The target is the SUMO-conjugating enzyme UBC9.

Target sequence: MSGIALSRLAQERKAWRKDHPFGFVAVPTKNPDGTMNLMNWECAIPGKKGTPWEGGLFKLRMLFKDDYPSSPPKCKFEPPLFHPNVYPSGTVCLSILEEDKDWRPAITIKQILLGIQELLNEPNIQDPAQAEAYTIYCQNRVEYEKRVRAQAKKFAPS

Starting nanobody sequence: QVQLQESGGGLVQPGGSLRLSCAASGFTSNYLRMSWVRQAPGEGREWVSYIYFDDGNTRYADSVKGRFTIARDNVKNTLYLLMDSLKSDDTAVYYCARLISSDPTGSFFAAEIVWGQGTQVTVSS

Here is the predicted structure of the unmutated complex.
């Protein structure tokens, strides 16, 4: 039974459509029968201005479970990003997305997406999720930023 | 294939008004969002306003809020930007853009942006 999850997600969709950060996208997908699927959202996060991420628009899927908001959504970049806290699968490693760490039921989709945007330019070296980006970030910040800028250009809206 | 053509630009004095139009040729009903974007000389592109296709909700950049109004006419397949109280800072090439899904279900991830050719707006005394 996911009545609580569906009700909360419908409220969040309504709030998002009225007021959301400029440039961000968060849209529920559709089921095969054309009805709205509130458990699977297609999102996009712009790279923050003034950072090497600027110019990129990074596509991310949010997958909710039936016990939402008791549990966080799984957030997955599609395609995966070069970033120390993004697993090779694309899954985002962030404490507010972990039920046994900093997740709180009051955390909204807007707050999650803003938090992921902040994470892009402020990697958490305590929780590495991929070796390549983590290693370069720690050893050669100039090369790291070069790779990030190339990625932002690759994912710039055409 | 969809093609977009802007019109209505021109030279106007500060404090003046203009209405930009963006007519779409070709056909699709799978667009998710329509927008106006501008580019001043020597600057990158700046999002000005957008409107959601399904519910008509609108958003505006802070720099134009209260002065510009985005509107659409679904029958004519035309997007408008009503610009009032124009300032020299508004001088730019204005582009319309449509986010169109190639997927029948309207998936954002299958969406691409179609750009118009642009129309020049010059605000000077």
């Amino acid at each position: 039974m996911s009545g609580i999850a569906l009700s909360r997600l419908a409220q969040e969709r309504k709030a998002w459509r009225k007021d959301h950060p400029f440039g961000f996208v968060a849209v529920p997908t559709k089921n095969p029968d054309g009805t709205m699927n509130l458990m699977n959202w297609e999102c996009a996060i712009p790279g923050k201005k003034g950072t090497p991420w600027e110019g990129g628009l990074f596509k991310l899927r949010m997958l909710f479970k039936d016990d939402y908001p008791s549990s966080p959504p799984k957030c997955k970049f599609e395609p995966p990003l070069f970033h120390p806290n993004v697993y090779p699968s694309g899954t985002v490693c962030l404490s507010i997305l972990e039920e046994d760490k900093d997740w709180r039921p009051a955390i909204t989709i807007k707050q999650i997406l803003l938090g992921i945007q902040e994470l892009l330019n402020e990697p958490n070296i305590q929780d590495p999720a991929q070796a390549e980006a983590y290693t370069i970030y720690c050893q050669n910040r100039v090369e790291y930023e070069k790779r990030v800028r190339a990625q932002a250009k690759k994912f710039a809206p055409s | 294939q969809v093609q977009l053509q802007e019109s209505g630009g021109g030279l106007v004095q500060p404090g003046g008004s203009l209405r930009l139009s963006c007519a779409a040729s070709g056909f699709t009903s799978n667009y998710l969002r329509m927008s106006w974007v501008r580019q001043a000389p020597g600057e990158g592109r700046e999002w000005v306003s957008y409107i959601y296709f399904d519910d008509g909700n609108t958003r505006y950049a802070d720099s134009v809020k209260g002065r510009f109004t985005i509107a659409r006419d679904n029958v004519k397949n035309t997007l408008y930007l009503l610009m009032d109280s124009l300032k020299s800072d508004d001088t730019a090439v204005y582009y319309c853009a449509r986010l169109i899904s190639s997927d029948p279900t309207g998936s954002f991830f299958a969406a691409e942006i179609v750009w118009g050719q642009g129309t020049q707006v010059t605000v000077s005394s």

Every structure and effect described here rests on a computed prediction of the interface, not on measurement.

The first step is Phe109Leu, in the binder's CDR3 (numbering is sequential along each chain). Phe109 lies against target Glu42, Lys59, Leu60, Arg61 and Glu78, with a backbone hydrogen bond to Glu42. This variant is predicted to bind more weakly than the start, which remains the template, the best design so far. No reliable pose emerges, but leucine probably covers less surface than the ring.

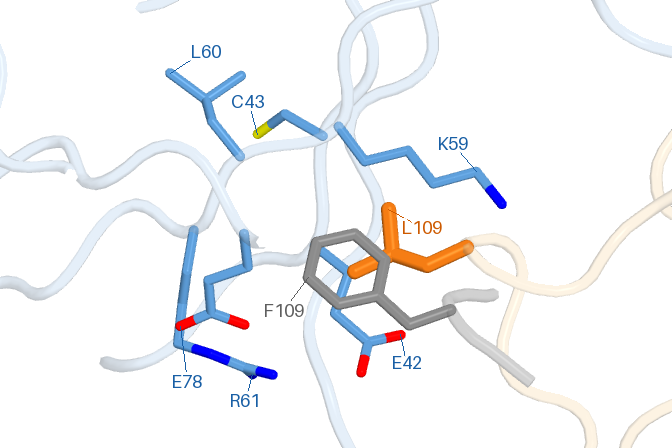
Phe109Leu, with the old side chain gray, the new one orange, and target Glu42, Lys59, Leu60, Arg61 and Glu78 blue. Here and below, any dashes link polar atoms that lie close in one sampled model; the description keeps to bonds found in a majority of the models.

Next is Leu99Trp, at a CDR3 position with no consistent target contact. Predicted affinity is higher, and the variant becomes the template. Trp99 rests on target Leu57, suggesting that the larger indole reaches a hydrophobic patch that leucine cannot.

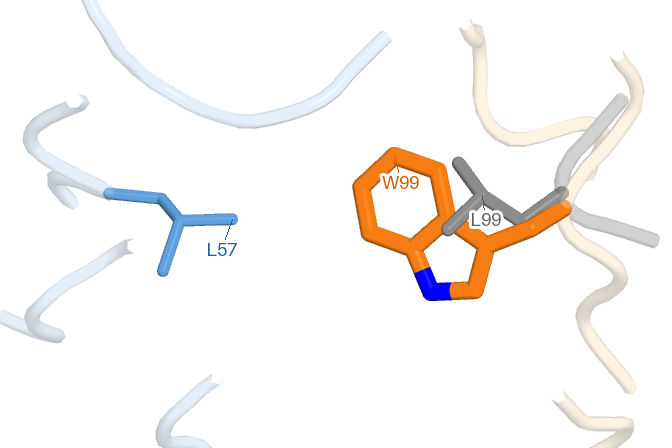
Leu99Trp beside target Leu57.

Arg59Lys/Phe109Leu changes two loops. In CDR2, Arg59 forms a salt bridge with target Asp19 and a hydrogen bond to the His20 backbone, while Phe109 covers the target's strands. The mutant looks like a setback in the prediction and is dropped. The new lysine keeps the salt bridge, but Leu109 misses target Leu60 and Arg61. That lost packing may be responsible, though either substitution could contribute.

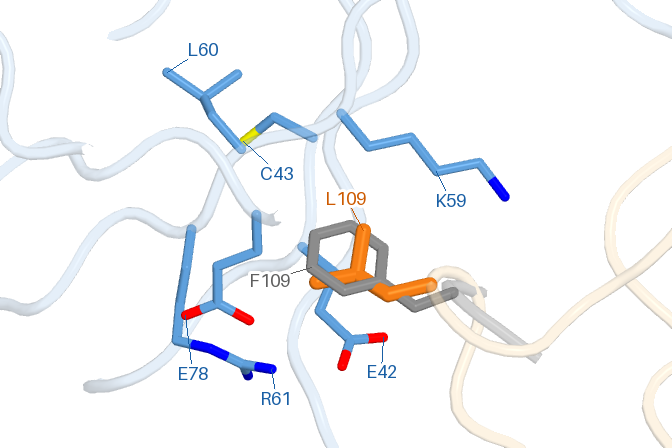
Phe109Leu among target Glu42, Lys59, Leu60, Arg61 and Glu78.

Ile100Val trims a CDR3 side chain that has no lasting contact with UBC9. With this substitution, predicted binding holds steady, and the template keeps isoleucine. Valine makes no lasting contact either, so the missing methyl group seems to matter little in this background.

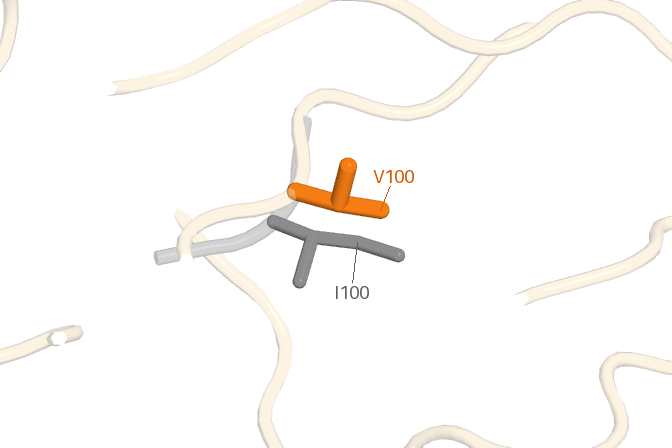
Ile100Val, with no target residue near enough to draw.

Phe108Asn/Phe109Val replaces two adjacent CDR3 rings. Phe108 sits on target Val25, Glu42 and Ala44, beside the patch that Phe109 covers. The binder bearing this pair is predicted to fall far short of the template. It cannot be placed with confidence, plausibly because two small side chains cannot replace so much aromatic surface.

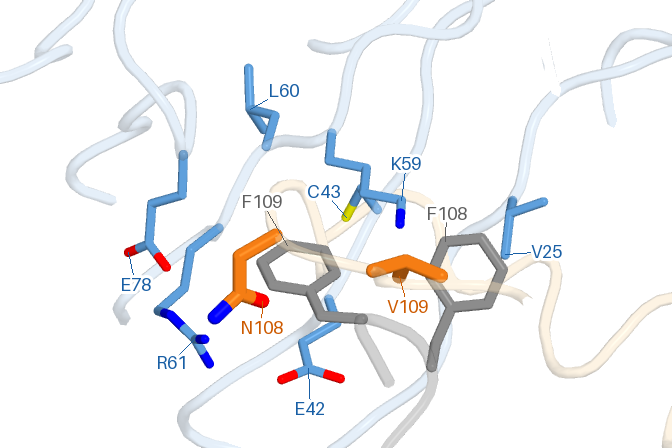
Phe108Asn/Phe109Val laid onto the earlier pose, near target Val25, Glu42, Lys59 and Arg61.

Phe108Gln changes only the ring that rests on target Val25, Glu42 and Ala44. This binder is expected to bind far more weakly than the template and is set aside. Its pose is uncertain, but a polar amide is probably a poor partner for the target's valine and alanine.

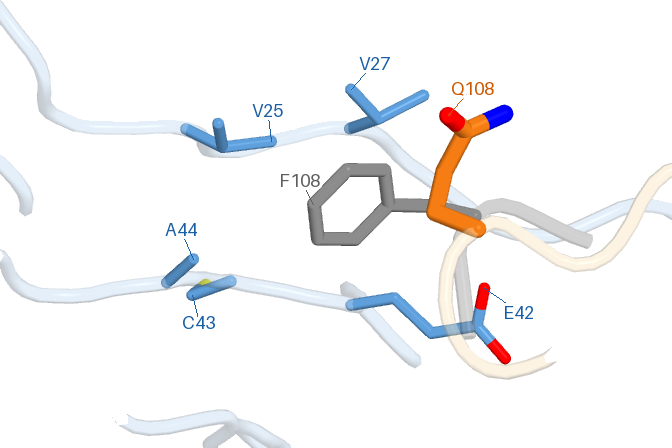
Phe108Gln with target Val25, Val27, Glu42 and Ala44.

In Tyr52Gln/Ala111Asp, the CDR2 tyrosine being replaced leans on target Arg17 and hydrogen-bonds to His20, while the CDR3 alanine only grazes target Lys59. Computed affinity is far lower, so the template stands. There is no dependable pose. Losing the ring may hurt, as may adding a charge at the interface's edge, and the two effects cannot be separated.

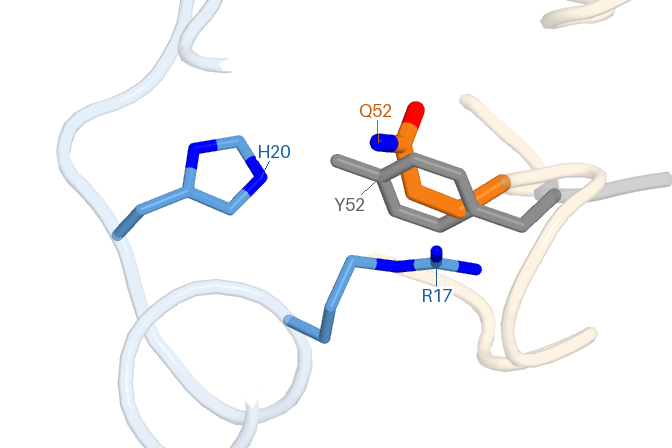
Tyr52Gln laid onto the earlier pose, beside target Arg17 and His20.

Phe108Lys puts a positive charge where the ring meets target Val25, Glu42 and Ala44. Frankly, the modelled mutant looks like a large loss, and it is not kept. No convincing pose results. Any attraction to the acidic target Glu42 apparently fails to repay the lost nonpolar packing.

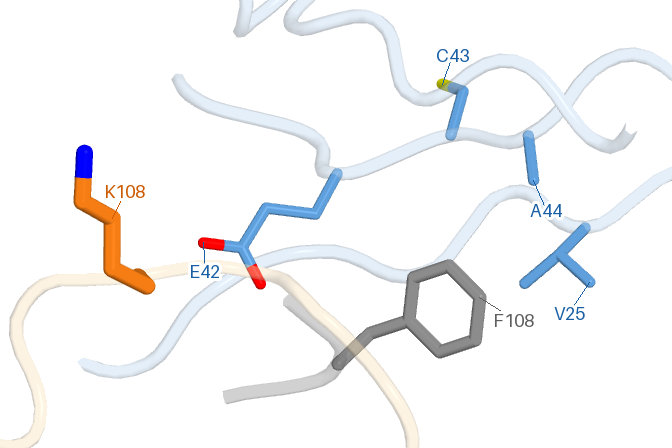
Phe108Lys laid onto the earlier pose, near target Val25, Glu42 and Ala44.

Phe108Arg offers the same three target residues a flat, charged guanidinium group in place of the ring. With arginine, predicted binding weakens sharply, and Phe108 stays. The pose is again unresolved. Every replacement tried here is polar or charged, which suggests that the site needs a hydrophobic group.

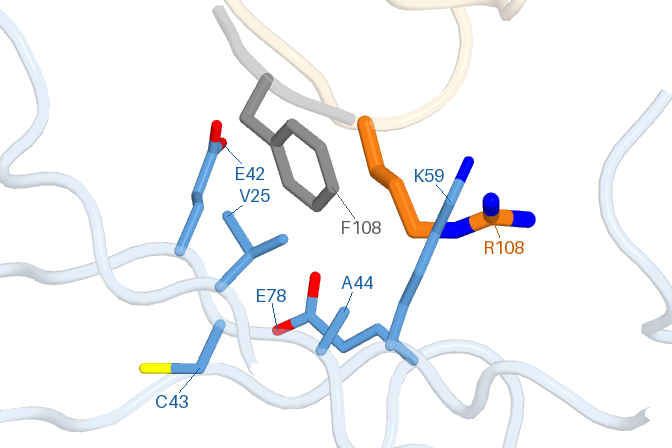
Phe108Arg laid onto the earlier pose, near target Val25, Glu42, Ala44, Lys59 and Glu78.

Leu32Trp enlarges a CDR1 residue that just brushes target Val25 and Val27. The binder bearing it underperforms the template in the prediction and is discarded. Trp32 does settle against both valines, but binder Tyr52 loses its hydrogen bond to target His20. The added bulk may shift the neighboring loop, gaining one contact at another's expense.

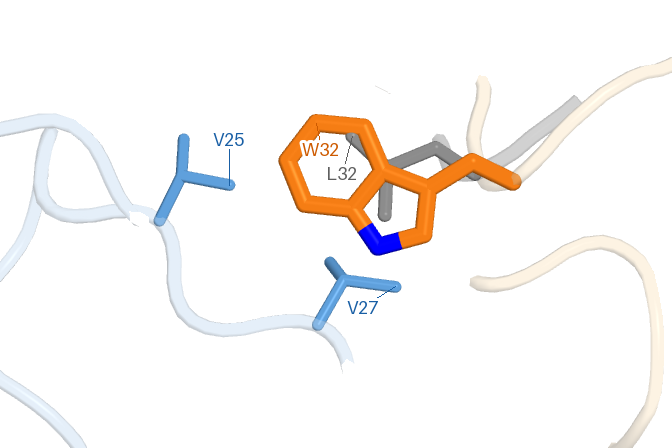
Leu32Trp beside target Val25 and Val27.

Tyr31Asp/Arg59Asn alters a CDR1 tyrosine with no regular contact, along with the arginine that engages target Asp19 and the His20 backbone. This binder is predicted to bind more strongly, and both substitutions join Trp99 in the template. Asn59 hydrogen-bonds to the backbone and side chain of target His20 and lies against His20 and Phe22, while binder Asn57 gains contact with target Arg17. Asp31 has no regular partner here. The short amide may fit this target loop better, though this step alone cannot assign the credit.

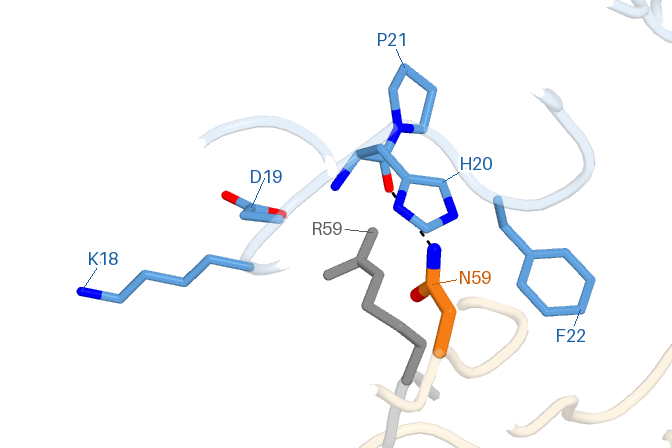
Arg59Asn against the target stretch from Lys18 to Phe22.

Tyr52Arg/Asn59Asp introduces two charges into CDR2, where Tyr52 touches target Arg17 and Asn59 holds target His20 and Phe22. Predicted affinity is far lower, and neither substitution is kept. Without a trustworthy pose, the reasons are tentative: arginine may repel target Arg17, and aspartate lacks asparagine's side-chain hydrogen bond donor.

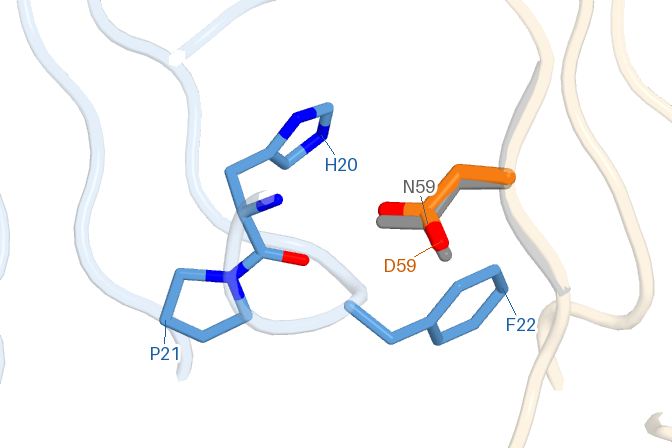
Asn59Asp laid onto the earlier pose, near target His20, Pro21 and Phe22.

Asn59Arg restores arginine in place of the amide at target His20 and Phe22, leaving binder Asp31 as it is. The mutant looks like a long step backward in predicted binding, so Asn59 stays. Arginine regains its salt bridge to target Asp19, but the bond to the His20 side chain disappears, as does binder Asn57's contact with target Arg17. This isolates position 59 and suggests that a compact fit matters more here than a charge pair.

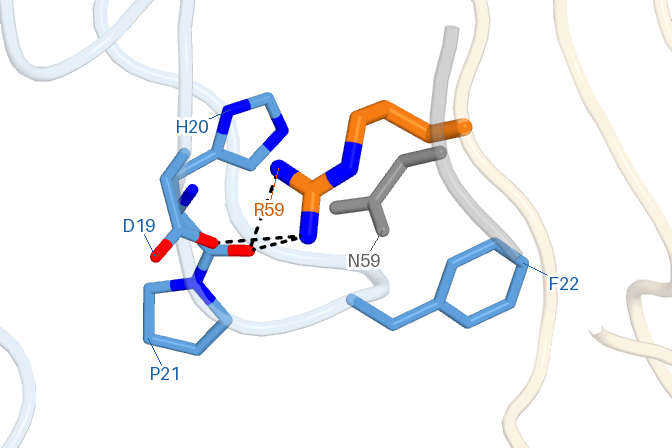
Asn59Arg with target Asp19, His20, Pro21 and Phe22.

Ile100Val now returns on the template carrying Asp31 and Asn59, where Ile100 still has no stable target contact. With valine, predicted binding improves greatly, and this becomes the template. Val100 has no stable contact either, but elsewhere binder Asn30, Arg33 and Trp47 gain packing against target Lys30, His20 and Gly23, respectively, while binder Tyr50 and Asn59 lose some hydrogen bonds. The binder may sit a little differently, though the contacts do not explain the size of the gain. The same substitution can evidently fare differently in different backgrounds.

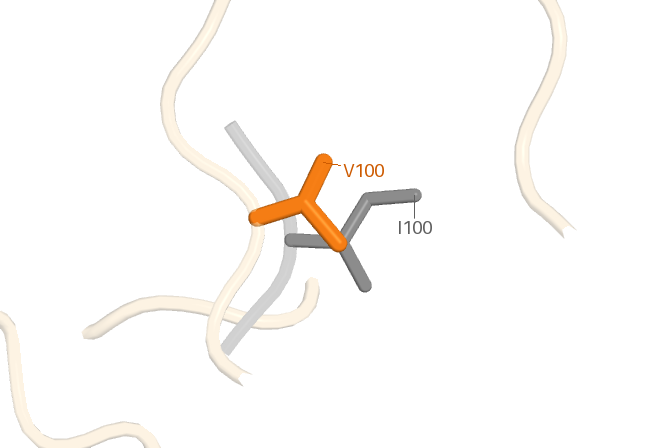
Ile100Val, with no target residue within drawing distance.

Phe109Leu is applied to this template, whose ring still spans target Glu42, Lys59, Leu60, Arg61 and Glu78. The binder bearing leucine is predicted to underperform by a wide margin and is dropped. Leu109 loses target Leu60, Arg61 and the backbone bond to Glu42, and binder Asn30 and Trp47 give up their new contacts. As before, leucine seems too small for this patch.

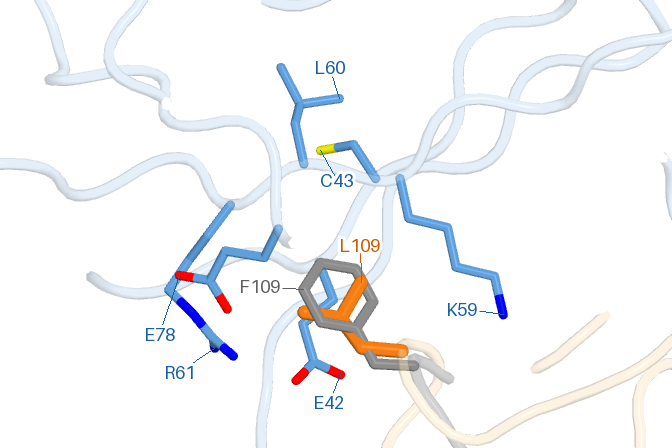
Phe109Leu facing target Glu42, Lys59, Leu60, Arg61 and Glu78.

Asp54Trp replaces a CDR2 carboxylate that forms salt bridges with Arg13 and Arg17 on the target's helix. This binder is computed to bind more weakly than the template, which keeps Asp54. Trp54 only skims target Val27, and several other contacts rearrange. Losing the charge pairing is the likeliest cause.

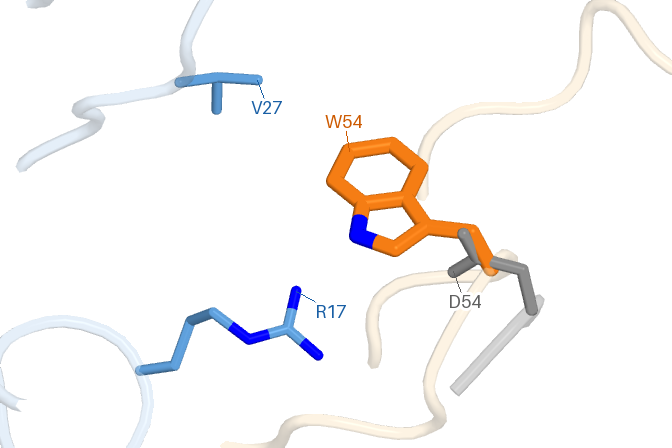
Asp54Trp near target Arg17 and Val27, with the old binder laid onto the new pose.

Tyr52His/Thr105Arg changes the tyrosine lying on target Arg17 and His20 and a CDR3 threonine that lightly touches target Lys30. Modelled affinity is lower, and the template is unchanged. Arg105 bonds to the backbone of target Lys30 and meets target Asn31 and Pro32, but His52 holds no steady contact. The loss at position 52 may outweigh those additions, although neither substitution is tested alone.

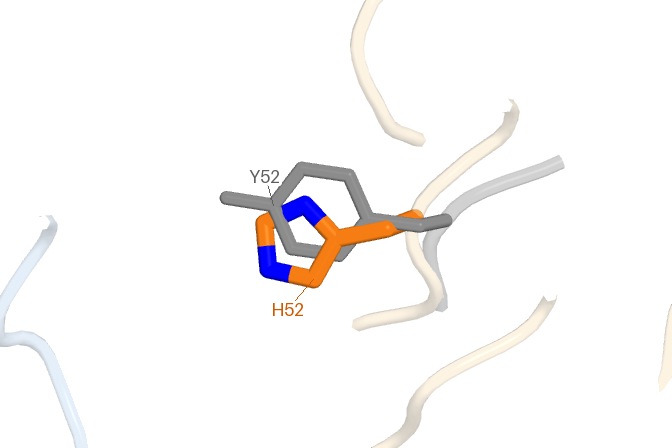
Tyr52His, with the old binder laid onto the new pose and no target residue close enough to draw.

Thr105Asn changes only that threonine at the fringe of target Lys30. In the prediction, the mutant looks like a major setback, and Thr105 stays. Asn105 makes glancing contact with target Lys30, Asn31 and Pro32. Elsewhere, binder Asp54 loses its salt bridge to target Arg13, and binder Asn30 and Trp47 lose packing. The local contacts explain little, so the effect may come from a shift of the whole binder.

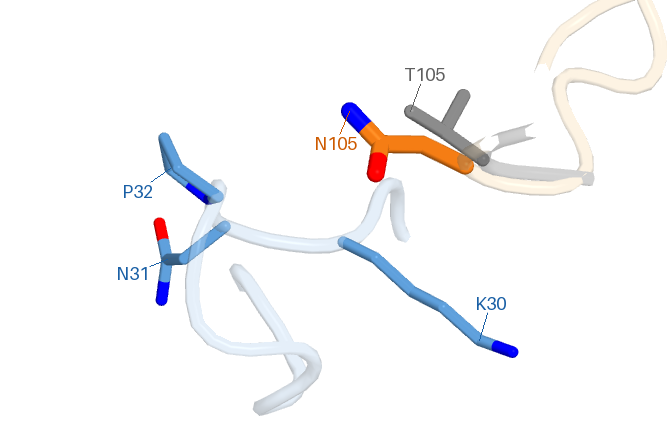
Thr105Asn beside target Lys30, Asn31 and Pro32.

The best design overall carries Tyr31Asp/Arg59Asn/Leu99Trp/Ile100Val. It has a confidently modelled interface and is predicted to bind far more strongly than the start.

Final sequence: QVQLQESGGGLVQPGGSLRLSCAASGFTSNDLRMSWVRQAPGEGREWVSYIYFDDGNTNYADSVKGRFTIARDNVKNTLYLLMDSLKSDDTAVYYCARWVSSDPTGSFFAAEIVWGQGTQVTVSS

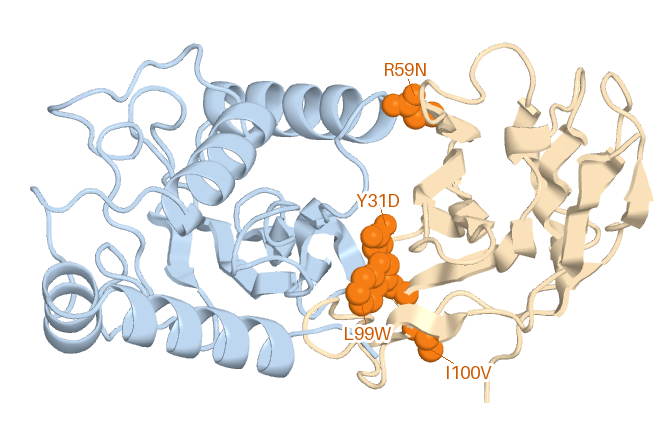
The final complex, with the target pale blue, the binder pale orange and the side chains that differ from the start as orange spheres.

The predictions favor a binder that covers UBC9's strands with aromatic side chains from CDR3. Phe108 lies over target Val25, Glu42 and Ala44, Phe109 extends to target Leu60 and Arg61, and Trp99 reaches target Leu57. Backbone hydrogen bonds to target Glu42 and Lys59 accompany this packing.

At the target's helix and the loop after it, the predictions favor a more polar surface from CDR2. Acidic Asp54 pairs with target Arg13 and Arg17, with Asp55 also meeting Arg17. Tyr50 and Tyr52 supply rings and hydrogen bonds around target His20, and framework Trp47 covers target Phe22. A compact, neutral asparagine is preferred at binder position 59, where it ends up bonding to target Asp19. Valine is favored at position 100 once Asp31 and Asn59 are present, although Asp31 has no demonstrated benefit of its own.

The predictions argue against polar or charged residues at binder position 108, smaller aliphatic ones at 109, tryptophan at 32 or 54, and asparagine at 105. Tyr52 also seems worth keeping, though it is only ever replaced alongside another substitution.